Q: How does a small binder grip a mostly helical surface where greasy side chains lie among glutamines and charged residues? The target is a VWFA domain-containing protein from Pseudomonadota.

Its sequence is: MRRSIQVLRSFAFTCLALSAALPAHAGLTNDVPSCYAANKIAPPQAPYDQLIYVLIDQTVLLDATLQKSVLDNVQSMLKAGTKFVIAEFSAFSQGHYLNVLHTGVIERPIPPAEEGNVVMSRLRDFHTCMLQQLVYGQRLAVATTAQVLKSGTSNLDQSDILMALKSVSPAVAQEKVARKLVFVVTDGLENSSVTSFYARNAVRHINPDVELKKAQDNNLFGDFGSARIYVLGTGVMQPAANGSTSARNGYRDPKTLLDLKQFWSGYFSRSNARLVEFGEPALLEPLSW

The starting minibinder, of 82 residues, is: MLKFFLVLFIHPGGMGEFVLEAPDEAAARRRAAEILEREYPGEEITINVVEVSRPADLDRPLREGAGIFRNLADYANVRRLR

Backbone model:
Amino acid sequence: MRRSIQVLRSFAFTCLALSAALPAHAGLTNDVPSCYAANKIAPPQAPYDQLIYVLIDQTVLLDATLQKSVLDNVQSMLKAGTKFVIAEFSAFSQGHYLNVLHTGVIERPIPPAEEGNVVMSRLRDFHTCMLQQLVYGQRLAVATTAQVLKSGTSNLDQSDILMALKSVSPAVAQEKVARKLVFVVTDGLENSSVTSFYARNAVRHINPDVELKKAQDNNLFGDFGSARIYVLGTGVMQPAANGSTSARNGYRDPKTLLDLKQFWSGYFSRSNARLVEFGEPALLEPLSW
Amino acid sequence: MLKFFLVLFIHPGGMGEFVLEAPDEAAARRRAAEILEREYPGEEITINVVEVSRPADLDRPLREGAGIFRNLADYANVRRLR
């Protein structure tokens, strides 16, 4: 009588068919293997103390120079004690939503004062693992970011930037870390059912106070938990069908860009965050903690 | 229509990477798992697969003992395994 009766366990564990719903949200959990777990060392209570959240607008095409700037900045932030999240968004009307592609933790090392509590051979293997983990995490994050940047398209007719930012903000706010950075790659031109920064094939002069009131009335402010925000990609001209000289000149008008920056600065300020730099389109200063 | 995929993996002996061609990510992951089972039979291996473009070849393999990429700007030099 070998386990024939336990075949009925399969139907109780078929109620575990919730586990057969493979994570539709791949990248929501840590994709980087833990060096503490791998070497049977008790992890610290806080394996990271920094968060970088990379959020890329799929409705914007960047040239090679700007793409390189994004990749270099992402890589520069990925050191020991850092959690990264790589996410993308586009237009809801096109069936595209916020998508988290990869999440990874590059772990803090064992404090030097505590290394004496670990057998020497295990400590040696741990240090080797930590070097490999750093390279692995950096490669994963940068390769994922590069793939997202190259898959961008100007063919979508909506960009739900406000909704994407609101949707991201709880994940940032709930992180119990001292340093939070959100790196947003977008042109900053909302085009949604709530508001549009376009009129008649051109980027329009927005009134920042009017647009902030629309965001308030539609409950689009978030809470980023005091995060530092960097934006890269404003002022980028898209080669869309509305590529008239008038449309291009309107977007490059200094008052139009000033009003856009004032809106986004107000948006982040009211979302418990701080806009550190508004790239037009490039950052003048690299990302920093 | 074939695409290029960077395969990143970690196993008990270390980590590595290689590039392969496949029609989609699922096919790339299956092929990577086949290659790695043959190279490291019975080992627990973590695999991540990312679509890349040419010339997204890696310029070098992992160094002995460390496996450190100092600058991922060279990402386009992804190596192909034979």

A: It has to cover the nonpolar groups while leaving polar ones with partners or water. Every structure and binding effect described here comes from computation, not experiment.

Q: What would you expect p.Ala73Ser in the binder to do to binding strength?

A: Probably nothing much, so the start remains the parent sequence, on which the next candidate is built. Ala73, in strand 4, has no steady target contact. The serine variant cannot be placed reliably, which leaves the prediction uncertain.

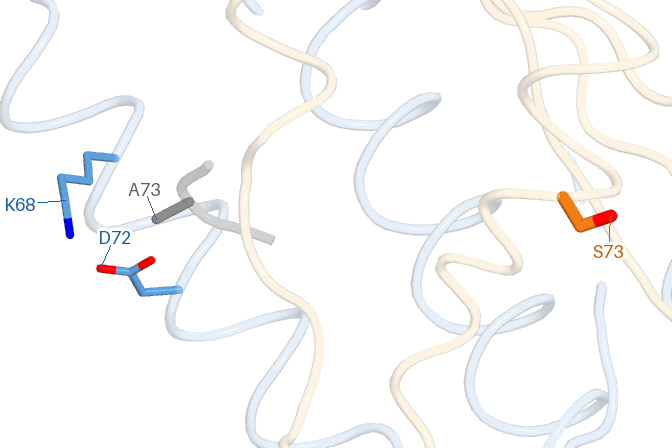
The p.Ala73Ser variant is overlaid on the earlier pose near target Lys68 and Asp72, with the old side chain gray, the new orange and target residues blue. Only one of the repeated predictions is pictured each time, with dashes for its possible hydrogen bonds; the discussion ignores those that don't recur across predictions.

Q: Do the loop substitutions p.Ser53Arg and p.Ala66Phe leave affinity intact?

A: Predicted affinity actually rises sharply, and this becomes the parent sequence. Position 53 goes from grazing target Lys150 to grazing Gln147, while 66 has no steady contact either way. The binder shifts, gaining a hydrogen bond from its Leu8 backbone to target Tyr136. The benefit may be indirect, and neither substitution can be credited alone.

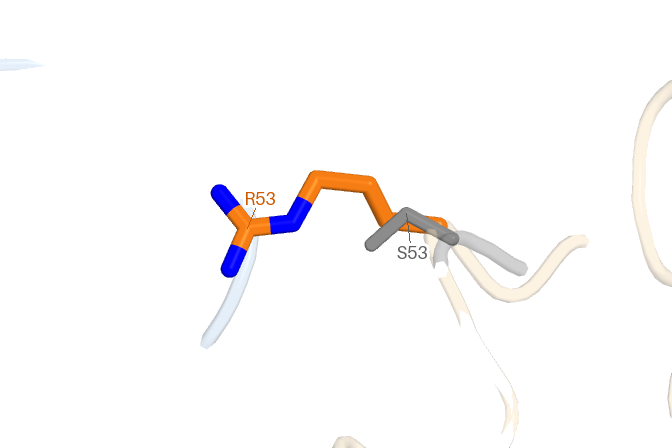
The p.Ser53Arg site, with the old binder overlaid on the new pose, has no target residue close enough to draw.

Q: Is the p.Arg63Pro variant a weaker or stronger partner?

A: Much weaker, the prediction suggests. This loop position gains a contact with target Val135, but binder Asp59 loses its salt bridge to target Arg139, and binder Asp57 its backbone hydrogen bond to target Gln147. Proline restricts the backbone and may rearrange the loop.

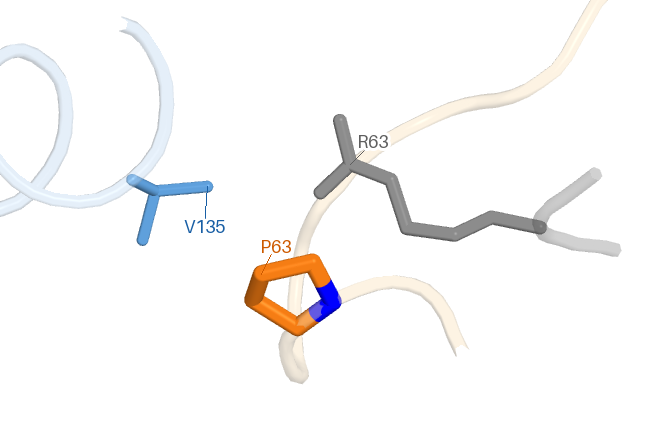
The p.Arg63Pro substitution is shown with target Val135.

Q: After p.Arg54Asp and p.Ile68Ser, does the binder attach better?

A: No, it is predicted to attach far less well. Neither loop position had a steady contact, and now Asp54 only brushes target Lys150. The pose shifts, breaking backbone hydrogen bonds from binder Leu8 and Val49 to target Tyr136 and His102.

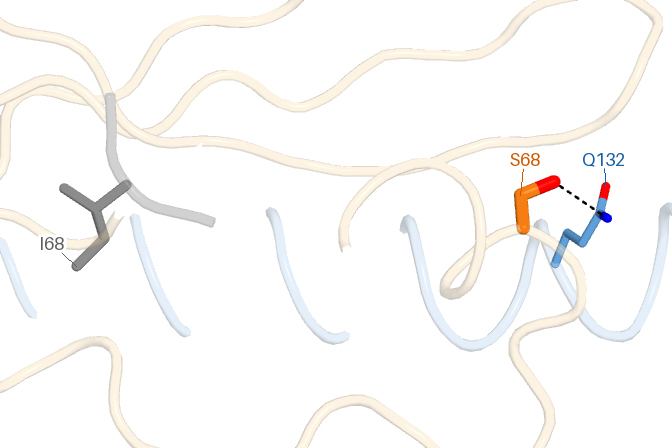
The p.Ile68Ser substitution is shown with target Gln132.

Q: What would you expect from p.His11Arg, p.Arg60Trp and p.Ile68Asp together?

A: Much weaker predicted binding. Position 11, in strand 1, loses a faint contact with target Gln132, and 68 stays unengaged. Trp60 removes a positive charge beside target Arg139 but hardly reaches that residue, and binder Asn48 leaves target His102. The blame cannot be apportioned.

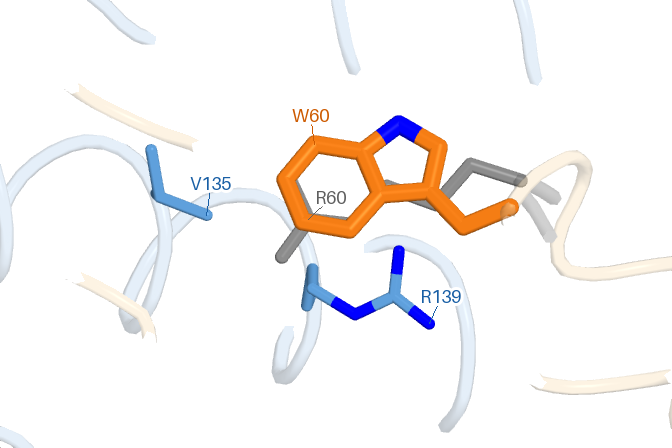
The p.Arg60Trp substitution appears with target Val135 and Arg139.

Q: Does combining p.Arg54Asp, p.Arg63Pro and p.Ile68Ser leave affinity unchanged?

A: No, computed affinity increases, making this candidate the parent sequence. In a shifted pose, three previously unengaged positions meet the target: Asp54 lies against Lys150, Pro63 against Leu134, Val135 and Gln138, and the Ser68 backbone hydrogen-bonds to Gln132. These same substitutions fare badly when split between two candidates, so they seem to depend on one another, perhaps through loop shape.

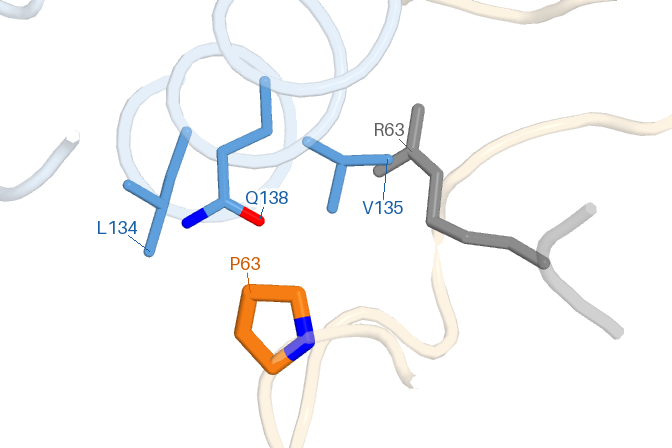
The p.Arg63Pro substitution appears with target Leu134, Val135 and Gln138.

Q: Is the p.Asp54Asn variant a weaker or stronger partner?

A: Far weaker, as modelled. Position 54 lets go of target Lys150, and binder Asp57 loses its salt bridge to that lysine. Asparagine is similar in size but neutral, so the negative charge probably helps hold this loop arrangement.

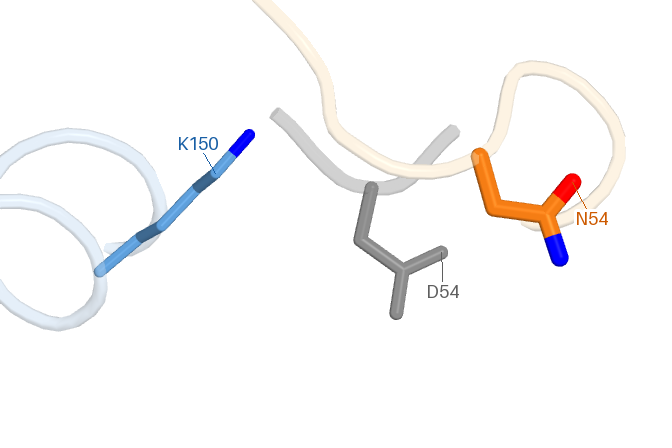
The p.Asp54Asn substitution is shown with target Lys150.

Q: With p.Phe9Ile and p.Arg60Phe, does the binder attach better?

A: No, it is expected to attach less well. Either residue at 9, in strand 1, only skims target Tyr136. In the parent sequence, Arg60 forms a salt bridge with target Asp72 and a hydrogen bond with Gln75. Phenylalanine can make neither and rests against target Arg139 instead, though its effect is not isolated.

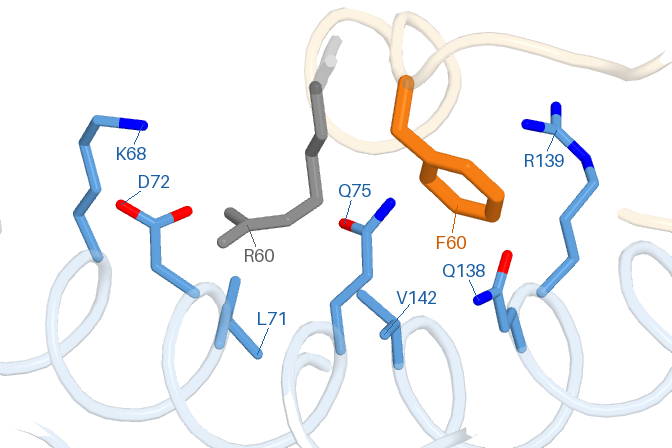
The p.Arg60Phe substitution is shown among target residues including Asp72, Gln75 and Arg139.

Q: What should p.Met15Leu, p.Arg60Asp and p.Phe69Leu do to binding strength?

A: Probably little, by prediction, and the parent sequence stays. Leu15, in strand 2, still touches target Gln132 and Tyr136 but lacks methionine's backbone hydrogen bond, while loop positions 60 and 69 disengage. New backbone hydrogen bonds from binder Leu8 and Val49 may compensate in the shifted pose. Arg60 therefore looks replaceable in some settings.

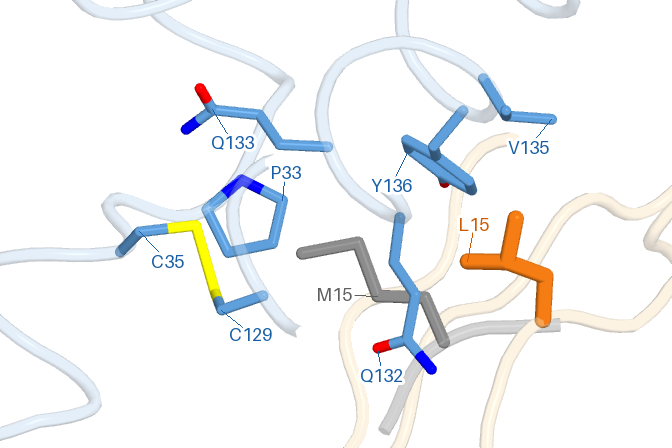
The p.Met15Leu substitution is shown among target residues including Pro33, Gln132 and Tyr136.

Q: Does affinity survive p.Glu17Lys and p.Arg53Asn?

A: No, predicted affinity drops steeply. In the parent sequence, Glu17 in strand 2 pairs with target Arg139, and Arg53 leans on target Lys150. Lysine at 17 could repel Arg139, but this double variant has no dependable pose to confirm that.

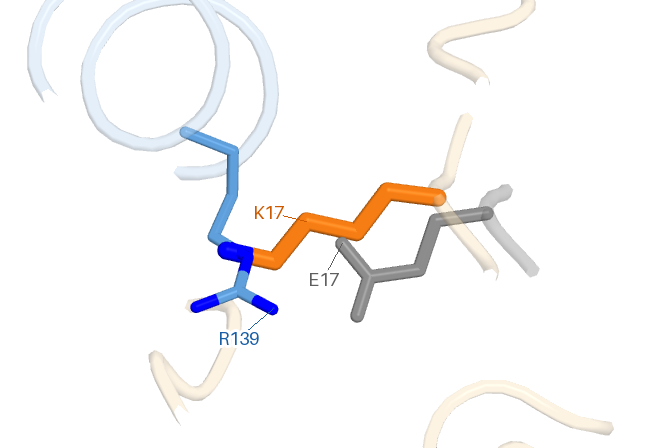
The p.Glu17Lys substitution is overlaid on the earlier pose beside target Arg139.

Q: Is the candidate with p.Leu58Val and p.Phe66Tyr a weaker or stronger partner?

A: Weaker, it appears from the prediction. Val58 keeps the backbone hydrogen bond to target Arg139 and adds contact with Ala143, while Tyr66 reaches target Gln132 and Tyr136 as well as Val135. However, binder Pro61 loses its backbone hydrogen bond to target Gln75, and binder Arg60 loses some packing. Those losses may outweigh the gains.

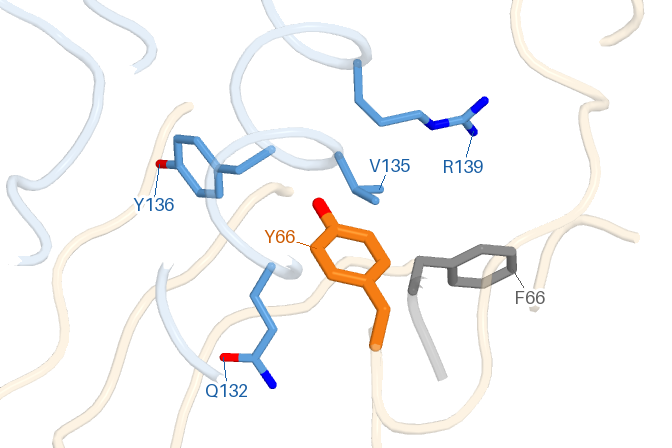
The p.Phe66Tyr substitution appears with target Gln132, Val135, Tyr136 and Arg139.

Q: Does the binder attach better after p.Leu8Val, p.Pro61Tyr and p.Pro63Ile?

A: No, modelled attachment is far poorer. In the parent sequence, Leu8 in strand 1 nestles against target Tyr136, Arg139 and Leu140, and both prolines touch the target. A shorter side chain and a looser loop could each hurt, but no trustworthy pose emerges to explain the result.

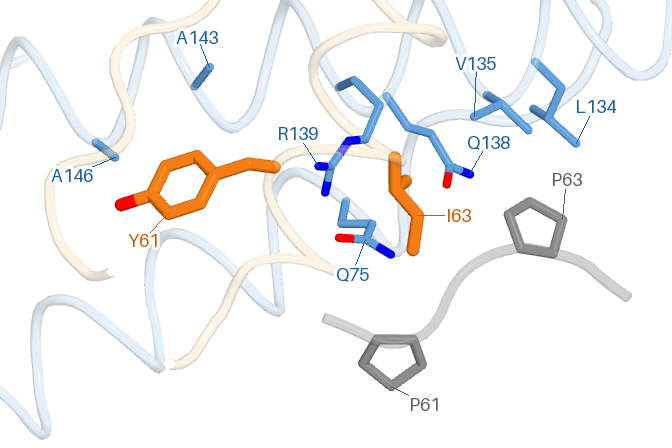
The p.Pro63Ile and p.Pro61Tyr substitutions are overlaid on the earlier pose, with target residues including Gln75, Leu134 and Val135.

Q: What would you expect p.Asp57Ala to do?

A: Weaken binding greatly, according to the prediction. Asp57, in the loop, forms a salt bridge with target Lys150 and touches Leu71 and Ala146. Alanine keeps none of this, and binder Arg60 and Pro61 lose contacts too, suggesting that the aspartate anchors its neighbours.

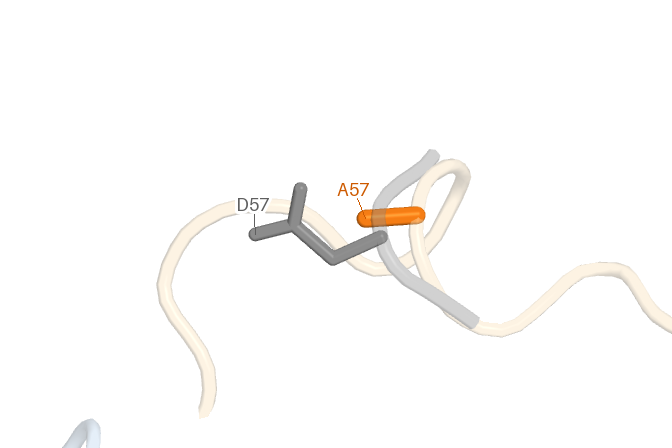
The p.Asp57Ala site is shown with no target residue near enough to draw.

Q: Does p.Ile10Ala leave affinity intact?

A: Predicted affinity actually increases, and this candidate becomes the parent sequence. Both residues contact target Pro33 from strand 1, but with alanine the binder's Leu8 regains its backbone hydrogen bond to target Tyr136. The smaller side chain may let the strand settle better.

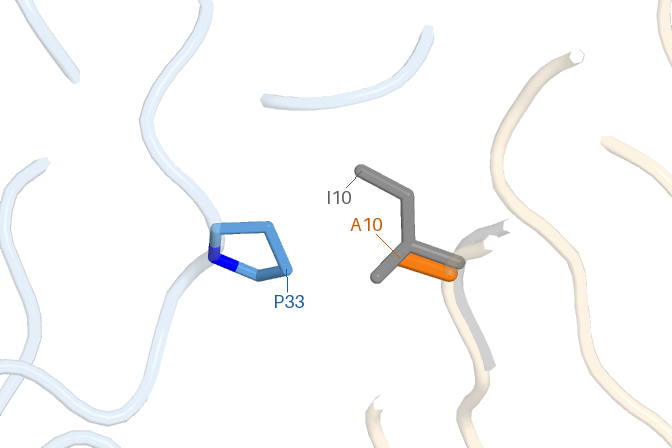
The p.Ile10Ala substitution is shown with target Pro33.

Q: Which candidate is best overall?

A: That one, with a confidently modelled interface and far better predicted binding than the start. It carries p.Ile10Ala, p.Ser53Arg, p.Arg54Asp, p.Arg63Pro, p.Ala66Phe and p.Ile68Ser.

Its sequence is: MLKFFLVLFAHPGGMGEFVLEAPDEAAARRRAAEILEREYPGEEITINVVEVRDPADLDRPLPEGFGSFRNLADYANVRRLR

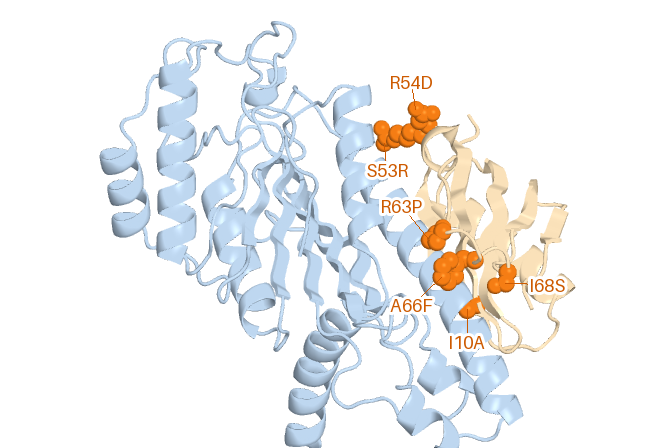
The final complex shows the target in pale blue and the binder in pale orange, with side chains that differ from the start as orange spheres.

Q: What does this target want from a binder?

A: On the binder's strands, the predictions favor nonpolar Leu8 and Met15 around target Tyr136, a small residue at 10 beside target Pro33, and an acid at 17 facing target Arg139. Binder Asn48 hydrogen-bonds to that tyrosine and Val50 covers target Ala143, though neither is varied here.

In the loop, they favor acids at 54 and 57 near target Lys150, each supported by a single substitution, with Pro63 and Ser68 accompanying Asp54 as a set. Binder Phe66 and Phe69 cover the target helix from Leu131 to Tyr136, while Arg53 and Arg60 add polar contacts, though their individual worth is unresolved. The predictions argue against neutralizing either loop acid and, more tentatively, against a positive charge at 17 or extra packing that costs the loop its hydrogen bonds.